The target is an anti-sigma factor antagonist from the Streptosporangiaceae, or possibly one domain of that protein. Its binding site is formed by helices and neighbouring loops, and the binder is a 118-residue nanobody. Every structure and outcome here is computed, and none is measured in an assay.

Target sequence: MDLSMENRLDWTICRVAGEIDIFSAHTLREHLLSALDRPGSRLLLDLSRVTLMDTSGVAVLISTLRRAAQRGGTLRLLAPSQAVCMVLRATGLLAKFAVSSDLTGARTAEPLPNMRLMAS

Starting nanobody: EVQLVESGGGLVQPGRSLTLSCAASGFTVSTADMGWYRQAPGKQRELVAAILGGFTNYADSVKGRFTISRDNAKNSIYLQMNSLRPEDTALYYCARIIIRRGKLDIVWGQGTQVTVSS

In silico complex, binder last:
Amino acid sequence: MDLSMENRLDWTICRVAGEIDIFSAHTLREHLLSALDRPGSRLLLDLSRVTLMDTSGVAVLISTLRRAAQRGGTLRLLAPSQAVCMVLRATGLLAKFAVSSDLTGARTAEPLPNMRLMAS
Amino acid sequence: EVQLVESGGGLVQPGRSLTLSCAASGFTVSTADMGWYRQAPGKQRELVAAILGGFTNYADSVKGRFTISRDNAKNSIYLQMNSLRPEDTALYYCARIIIRRGKLDIVWGQGTQVTVSS
Repeated sequence: MDLSMENRLDWTICRVAGEIDIFSAHTLREHLLSALDRPGSRLLLDLSRVTLMDTSGVAVLISTLRRAAQRGGTLRLLAPSQAVCMVLRATGLLAKFAVSSDLTGARTAEPLPNMRLMAS
Repeated sequence: EVQLVESGGGLVQPGRSLTLSCAASGFTVSTADMGWYRQAPGKQRELVAAILGGFTNYADSVKGRFTISRDNAKNSIYLQMNSLRPEDTALYYCARIIIRRGKLDIVWGQGTQVTVSS
């Protein structure tokens, strides 16, 4: 499992590649919960390169969602792979998560900036 | 050989309660991912409730009314169904959920019919 973290102005992107299973889930959990330690943190979790996820990975996602709620933050899943979607559908959990297909859609959930002039 | 045997289905009036049971053999329920699914006529089979590791999950349509539980001594799971509605009418299946190496493998019971009607 490969993991990277990237900070943006108003959110953090965590990108996960490879297998989320009993051998990697603990490491992933620690990084995701740490990213949500600050109140109001916004986390985008890119699962597009996840090749395999078992129920230990489901437990990590649920724990992350709960931490976000506890801290007044948000969790969105970015482009979850077919392997991730298969597990989330089978366990009835896909609808519990906010999901975006690309980065543009995930960021437009914010209110628009105040603009002094409008393009015609 | 893995076997799942459901029981407790029947005909009940709306607003009443029913408890489904699932006796498992060939594996240990306490360490397994387990669930209840249902299939109404003309509909696809859908998850109702699941025990997945250390947490439970419910379909939105049954949350607050249905409770999944485990009895490790009897190697069984249960579905307590309260405040039953006609929309809950379906064939209910006990399932063992196995997810490994990108493959979903679900072991099904034969099902028990629940009919909610006046």

Numbering runs sequentially along each chain and follows no antibody scheme. At the start, binder D33 in CDR1 hydrogen-bonds to target T55. In CDR2, L52 and F55 rest against target I62, T91 and L93, N57 bonds to the backbone of target T91 and G92, and the Y58 backbone bonds to target K96. In CDR3, I99 and L104 cover target D54, M86, V87 and A90. From the framework, Y37 bonds to the backbone of target A90, and D60 forms a salt bridge with target K96.

Each candidate is compared with the reference, the best design so far, which is initially the starting nanobody. All mutations are in the binder.

## Candidate 1: positions 56 and 100

With T to P at position 56 and R to S at position 100, the target is predicted to find the nanobody a looser partner. Neither T56 in CDR2 nor R100 in CDR3 has a lasting contact with the target, and the variant cannot be placed reliably, so contacts do not explain the loss.

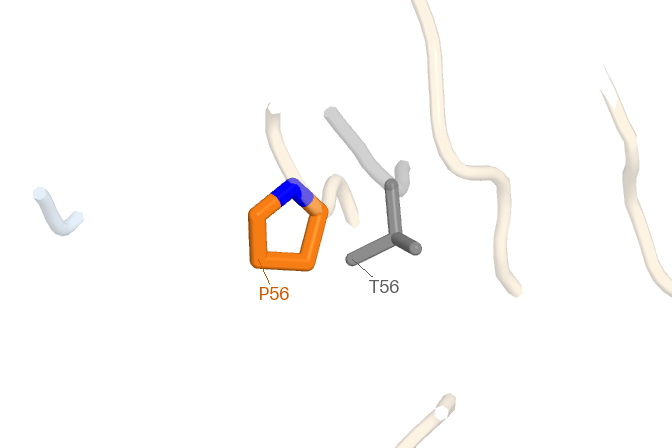
T to P at position 56, with the old side chain gray and the new one orange; target residues, blue in the close-ups, are too distant to appear here. These views use one predicted model apiece and draw its polar contacts as dashes; the text follows the consensus of the predictions, so the two can differ.

## Candidate 2: position 33

D to G at position 33 gives what is expected to be a poorer binder than the reference. D33 hydrogen-bonds to target T55 and lies against it, whereas the variant has no dependable binding arrangement. Glycine has no side chain to make that bond and also loosens the backbone, and either effect could account for the result.

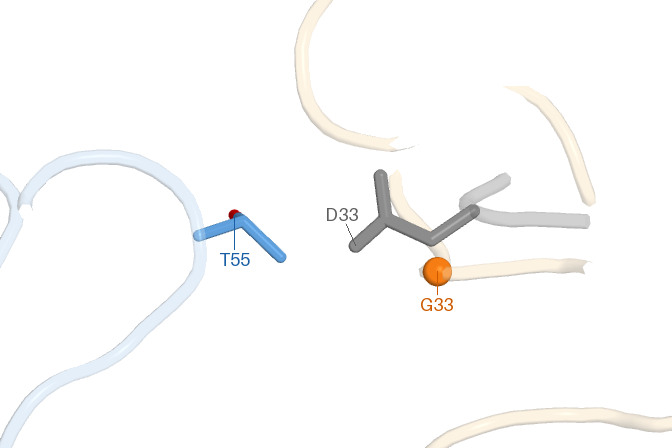
D to G at position 33, beside target T55.

## Candidate 3: position 56

The modelled interaction suffers with T to P at position 56 alone. T56 makes no consistent target contact, yet the variant's placement becomes uncertain. Proline restricts backbone angles and lacks an amide hydrogen, so it may distort CDR2. This mutation could be enough to explain candidate 1.

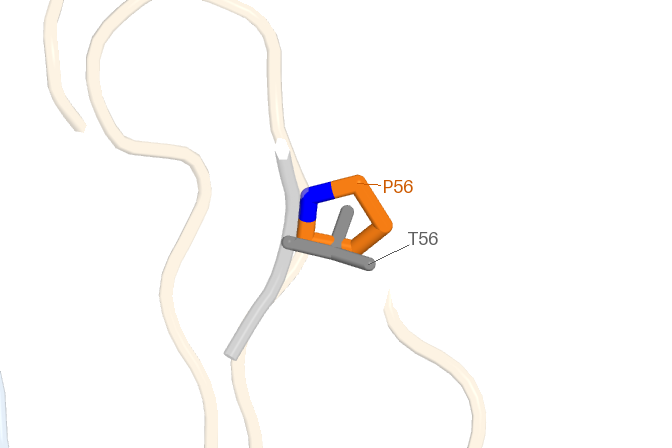
T to P at position 56, with the variant overlaid on the reference pose and no target residue near enough to draw.

## Candidate 4: positions 33, 101 and 104

Think of D to N at position 33, R to G at position 101 and L to V at position 104 together as a predicted upgrade to binding. N33 keeps the hydrogen bond to target T55, and G101, like the arginine, only grazes target L52. V104 retains the leucine's contacts with target M86 and A90 and adds V87, suggesting that a shorter, branched side chain sits better on this hydrophobic patch. This comparison cannot divide the credit, and all three mutations pass into the new reference.

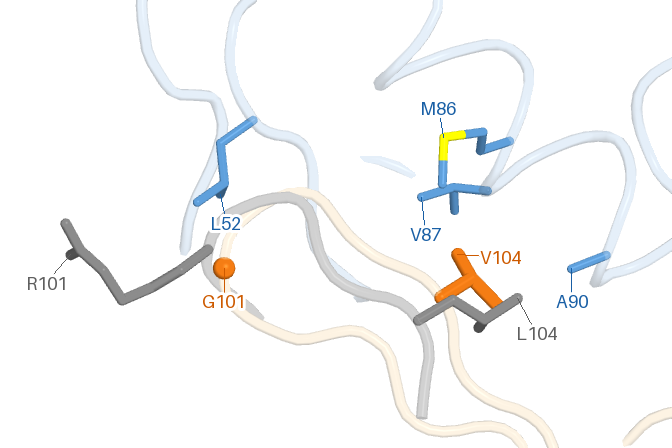
L to V at position 104 and R to G at position 101, with target L52, M86, V87 and A90.

## Candidate 5: position 56

With T to P at position 56, the new reference is predicted to grip the target less tightly. The threonine has no stable contact, and the proline merely brushes target R66. Next door, binder N57 loses its hydrogen bonds to the backbone of target T91 and G92, while binder L47 comes away from T91. This supports the idea that proline disturbs its neighbours.

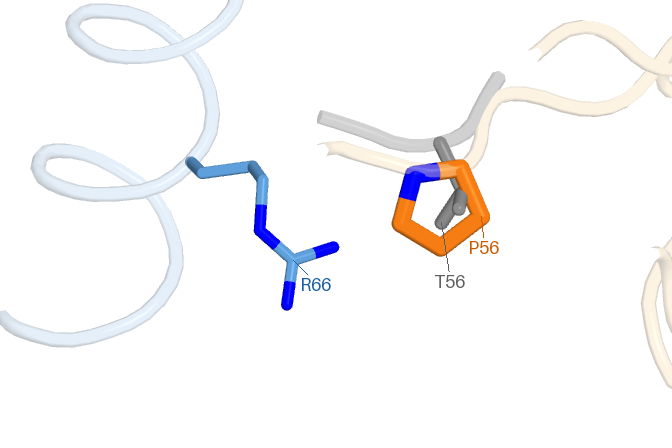
T to P at position 56 near target R66, with the reference binder overlaid on the new pose.

## Candidate 6: position 104

If V to K at position 104 is introduced, the target is expected to find the binder a much looser partner. V104 nestles against target M86, V87 and A90, while the lysine variant yields no trustworthy complex. A long, charged side chain probably pays heavily for leaving water to lie on this nonpolar surface.

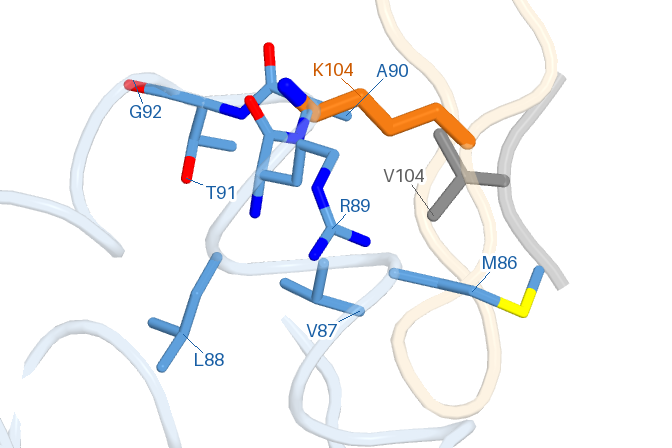
V to K at position 104, overlaid on the reference pose, with target residues M86 through G92.

## Candidate 7: position 104

V to A at position 104 makes a poorer binder than the reference in the prediction. Alanine only skims target M86 and A90 and no longer reaches V87, and binder L47 loses its contact with target T91. Being nonpolar seems insufficient here, as the side chain also needs enough bulk to meet the helix.

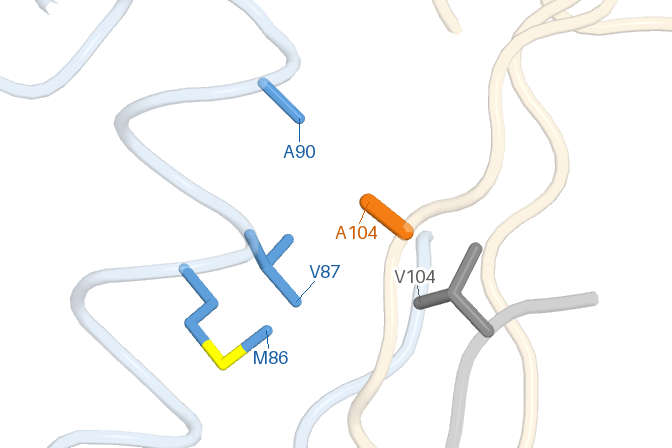
V to A at position 104, facing target M86, V87 and A90.

## Candidate 8: positions 97 and 104

The computed interaction suffers greatly with I to N at position 97 and V to I at position 104. In the reference, I97 lightly touches target A90, on the patch that V104 covers. The variant cannot be positioned with confidence. Asparagine may remove hydrophobic support from CDR3, or isoleucine may crowd the patch, but neither is tested alone.

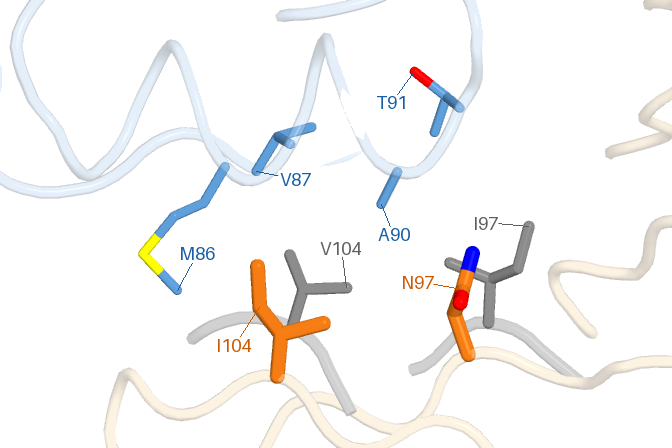
V to I at position 104 and I to N at position 97, overlaid on the reference pose, with target M86, V87, A90 and T91.

## Candidate 9: position 102

Think of G to V at position 102 as neutral for predicted binding. Glycine grazes target L52 and M86, and valine grazes target T51 and M86. Binder G101 gains a backbone hydrogen bond with target M53, while binder V104 loses contact with target M86. The gain and loss may cancel, and the reference keeps its glycine.

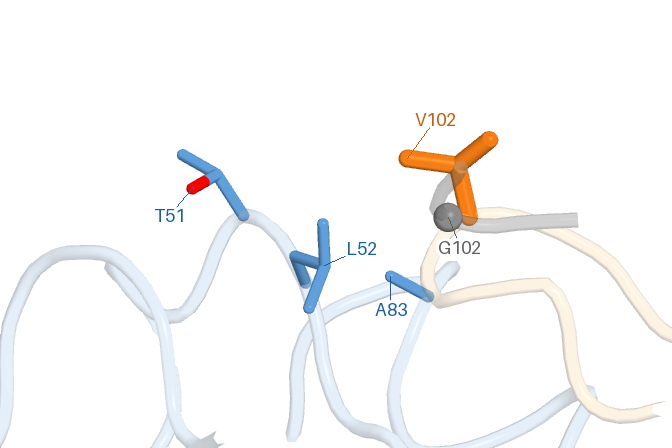
G to V at position 102, with target T51, L52 and A83.

## Candidate 10: position 104

The form with V to L at position 104 is modelled as gripping the target less tightly. Leucine still meets target M86 and A90 but misses V87. Further away, binder L47 parts from target G92, and the binder Y58 backbone loses its bond to target K96, as though the longer side chain shifts the whole nanobody. This reversal isolates valine as a contributor to the gain in candidate 4.

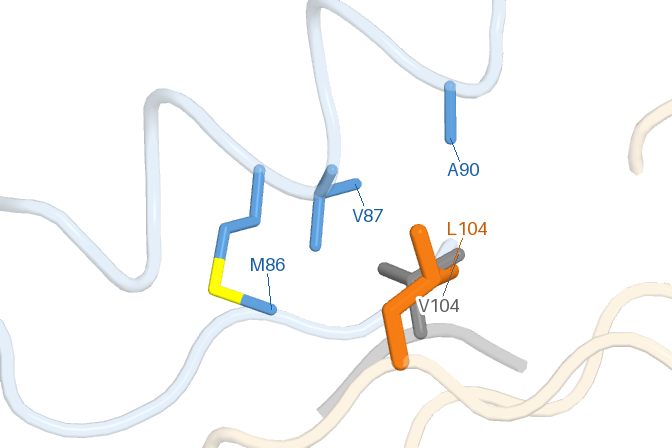
V to L at position 104, against target M86, V87 and A90.

## Candidate 11: positions 33, 101 and 104

Given N to D at position 33, G to S at position 101 and V to L at position 104, the binder becomes a looser predicted partner. D33 keeps the bond to target T55 and also rests against it, and S101 stays at the fringe of target L52. L104 again misses target V87. The leucine alone could explain the decline, so little is learned about the other mutations.

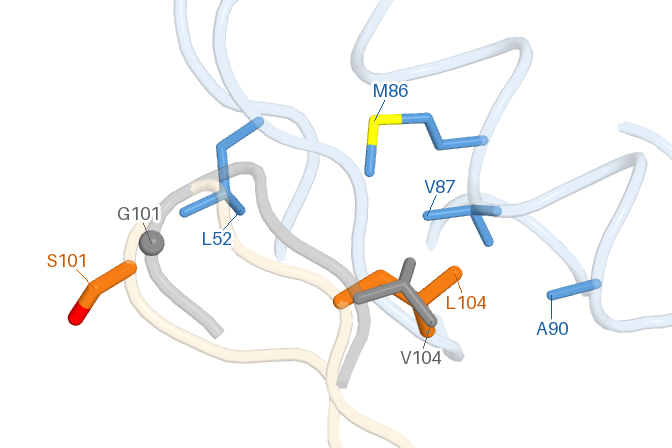
V to L at position 104 and G to S at position 101, with target L52, M86, V87 and A90.

## Candidate 12: position 103

K to I at position 103 leaves expected binding about on par with the reference. The lysine makes only glancing contact with target M86, and the isoleucine has no regular partner. This side chain appears to contribute little, despite sitting next to V104. The mutation is not kept.

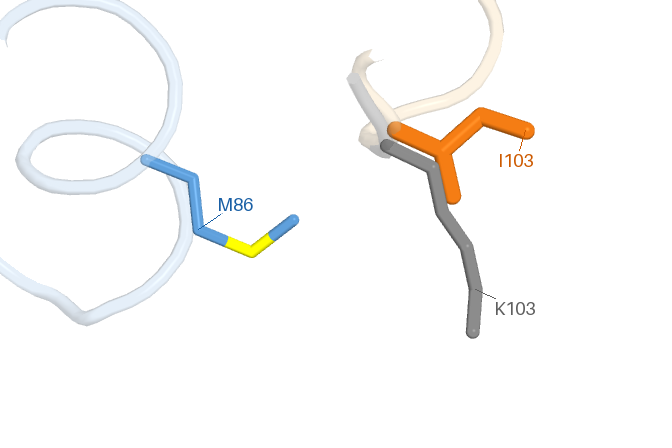
K to I at position 103, near target M86.

## Candidate 13: positions 53, 58 and 99

The predicted interaction suffers severely with G to A at position 53, Y to P at position 58 and I to N at position 99. Beforehand, G53 has no persistent contact, the Y58 backbone bonds to target K96, and I99 lies on target D54 and V87. Afterwards, no reliable complex emerges. Proline could bend the end of CDR2, and asparagine could spoil the hydrophobic contact with V87, but the effects cannot be separated.

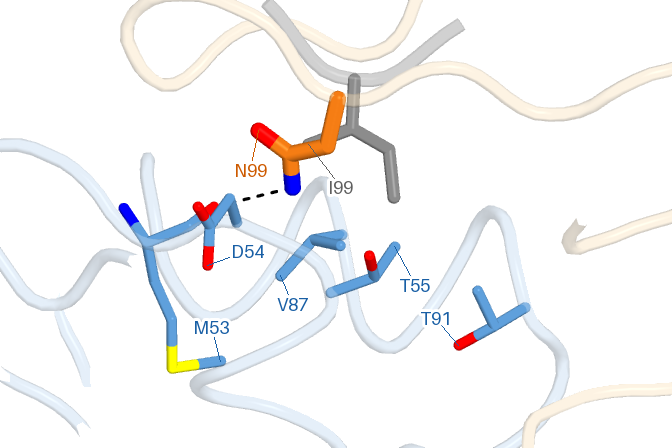
I to N at position 99, with target M53, D54, T55, V87 and T91.

## Candidate 14: position 102

Think of G to S at position 102 as a downgrade to computed binding. Where glycine brushes target L52 and M86, serine settles against target A83, and binder V104 loses target M86. Valine at 102 loses that same contact without a penalty, perhaps because it comes with a compensating backbone bond that is not seen with serine.

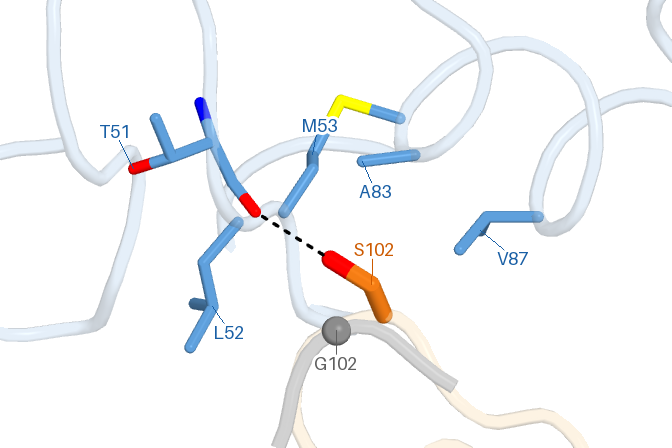
G to S at position 102, with target T51, L52, M53, A83 and V87.

## Candidate 15: positions 52 and 97

Carrying L to T at position 52 and I to F at position 97, the binder is predicted to grip far less tightly. In the reference, binder L52 rests on target T91 and L93, and I97 just reaches target A90. The variant's placement is unresolved. Threonine offers less hydrophobic surface and phenylalanine may be too bulky, so either or both could be responsible.

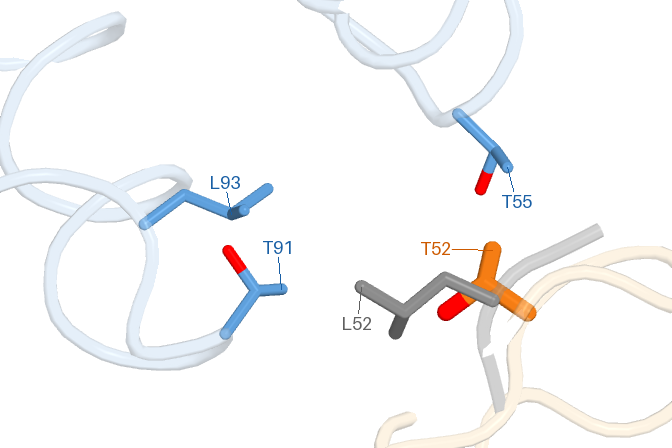
L to T at position 52, overlaid on the reference pose, with target T55, T91 and L93.

## Candidate 16: position 52

If L to I at position 52 is introduced, the target is predicted to find the binder a tighter partner. Leucine contacts target T91 and L93, whereas isoleucine contacts target V58 and T91. The two side chains are alike in size and hydrophobicity, so the gain probably comes from shape, with isoleucine branching closer to the backbone. This candidate becomes the reference.

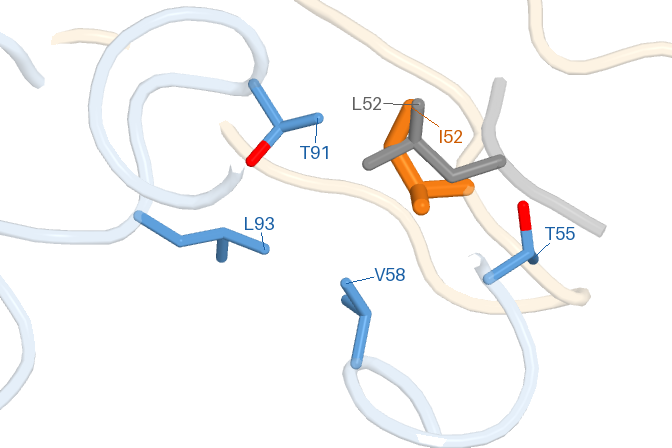
L to I at position 52, with target T55, V58, T91 and L93.

## Candidate 17: positions 53 and 100

G to A at position 53 with R to S at position 100 is expected to give a better binder than the reference. G53 only skirts target T55 and A59, while the alanine sits against A59. Position 100 has no steady partner before or after. Binder I52 gives up target V58, and binder F55 gives up target A59. The added methyl group is the more plausible source of the gain, though it is not isolated. Both mutations join the reference, and both appeared in losing combinations earlier, which shows why a group's result cannot be assigned to each member.

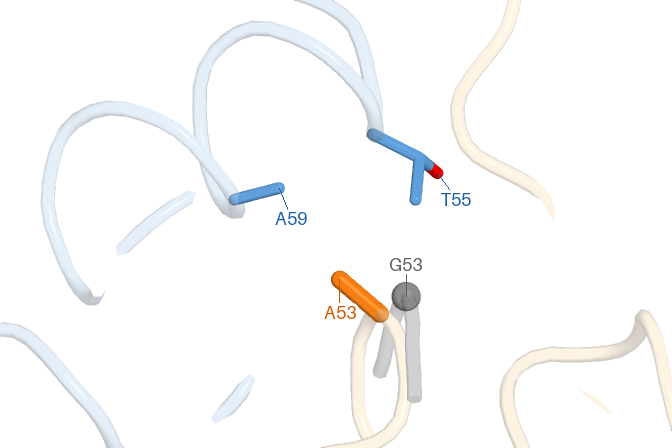
G to A at position 53, with target T55 and A59.

## Candidate 18: position 104

The modelled interaction suffers with V to Y at position 104. Tyrosine keeps valine's contacts with target M86 and A90 but, like leucine, misses V87. The large ring presumably cannot sit as snugly against the helix, and valine stays.

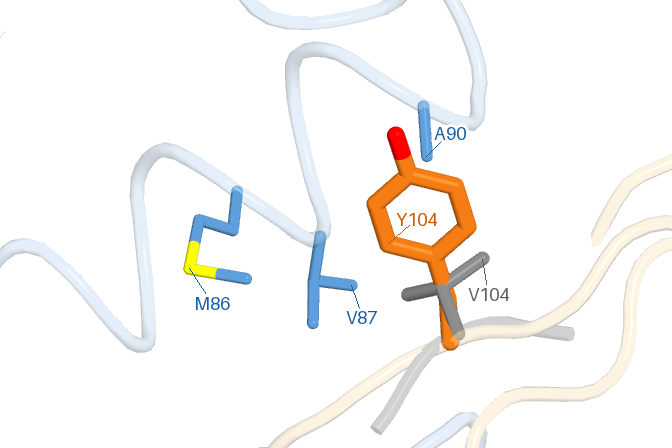
V to Y at position 104, beside target M86, V87 and A90.

## Candidate 19: positions 52, 53 and 104

With I to L at position 52, A to G at position 53 and V to L at position 104, the predicted grip is much weaker. Each mutation restores a starting residue. Binder L52 keeps target T91 but loses L93, which I52 contacts in the current reference. G53 no longer reaches target A59, and L104 misses target V87. The large drop is consistent with packing losses adding up across CDR2 and CDR3, and the reference is retained.

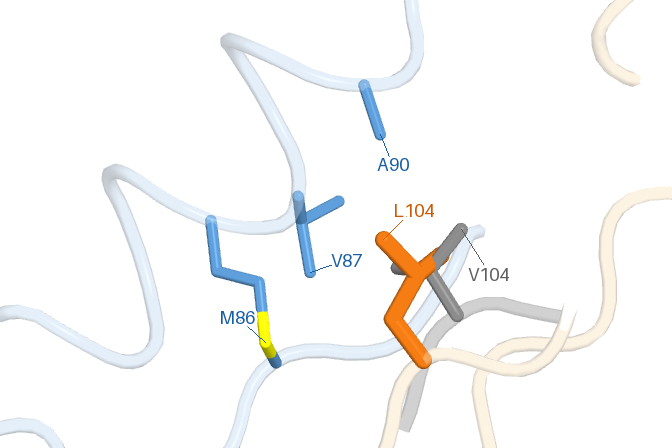
V to L at position 104, with target M86, V87 and A90.

## The resulting design

The best design overall is candidate 17: EVQLVESGGGLVQPGRSLTLSCAASGFTVSTANMGWYRQAPGKQRELVAAIIAGFTNYADSVKGRFTISRDNAKNSIYLQMNSLRPEDTALYYCARIIISGGKVDIVWGQGTQVTVSS

It carries D to N at position 33, L to I at 52, G to A at 53, R to S at 100, R to G at 101 and L to V at 104. It is predicted to bind far better than the starting nanobody, with moderate confidence in the modelled interface.

In this complex, CDR2 also engages the target's C-terminal tail. Binder G54 and T56 make backbone hydrogen bonds with target S120 and M118, respectively, and binder F55 lies against target I62, R66 and A119.

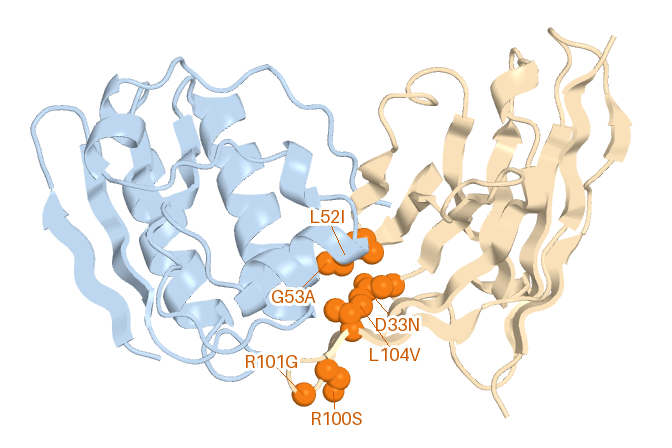
The whole final complex, with the target pale blue, the binder pale orange and the side chains that differ from the start as orange spheres.

## What this target wants from a binder

The predictions favor closely fitted hydrophobic side chains. The clearest cases are valine at binder position 104, against target M86, V87 and A90, and isoleucine at 52, against target T91 and L93. Alanine at 53, facing target A59, probably helps too. Binder F55 and I99 supply further packing, though neither is varied alone.

Around that packing, the favored designs keep a hydrogen-bonding side chain at binder position 33 for target T55. They also keep binder Y37 and N57 bonded to the target backbone from A90 to G92, and binder D60 and the Y58 backbone paired with target K96. Binder K63 puts a like charge near K96, with untested effect. There is some freedom in CDR3, where 103 accepts isoleucine and 102 accepts valine, though not serine.

The predictions argue against proline at 56, glycine at 33, and alanine, leucine, tyrosine or especially lysine at 104. Mutations at 58, 97 and 99 call for caution, as they appear only in combinations that fare very poorly.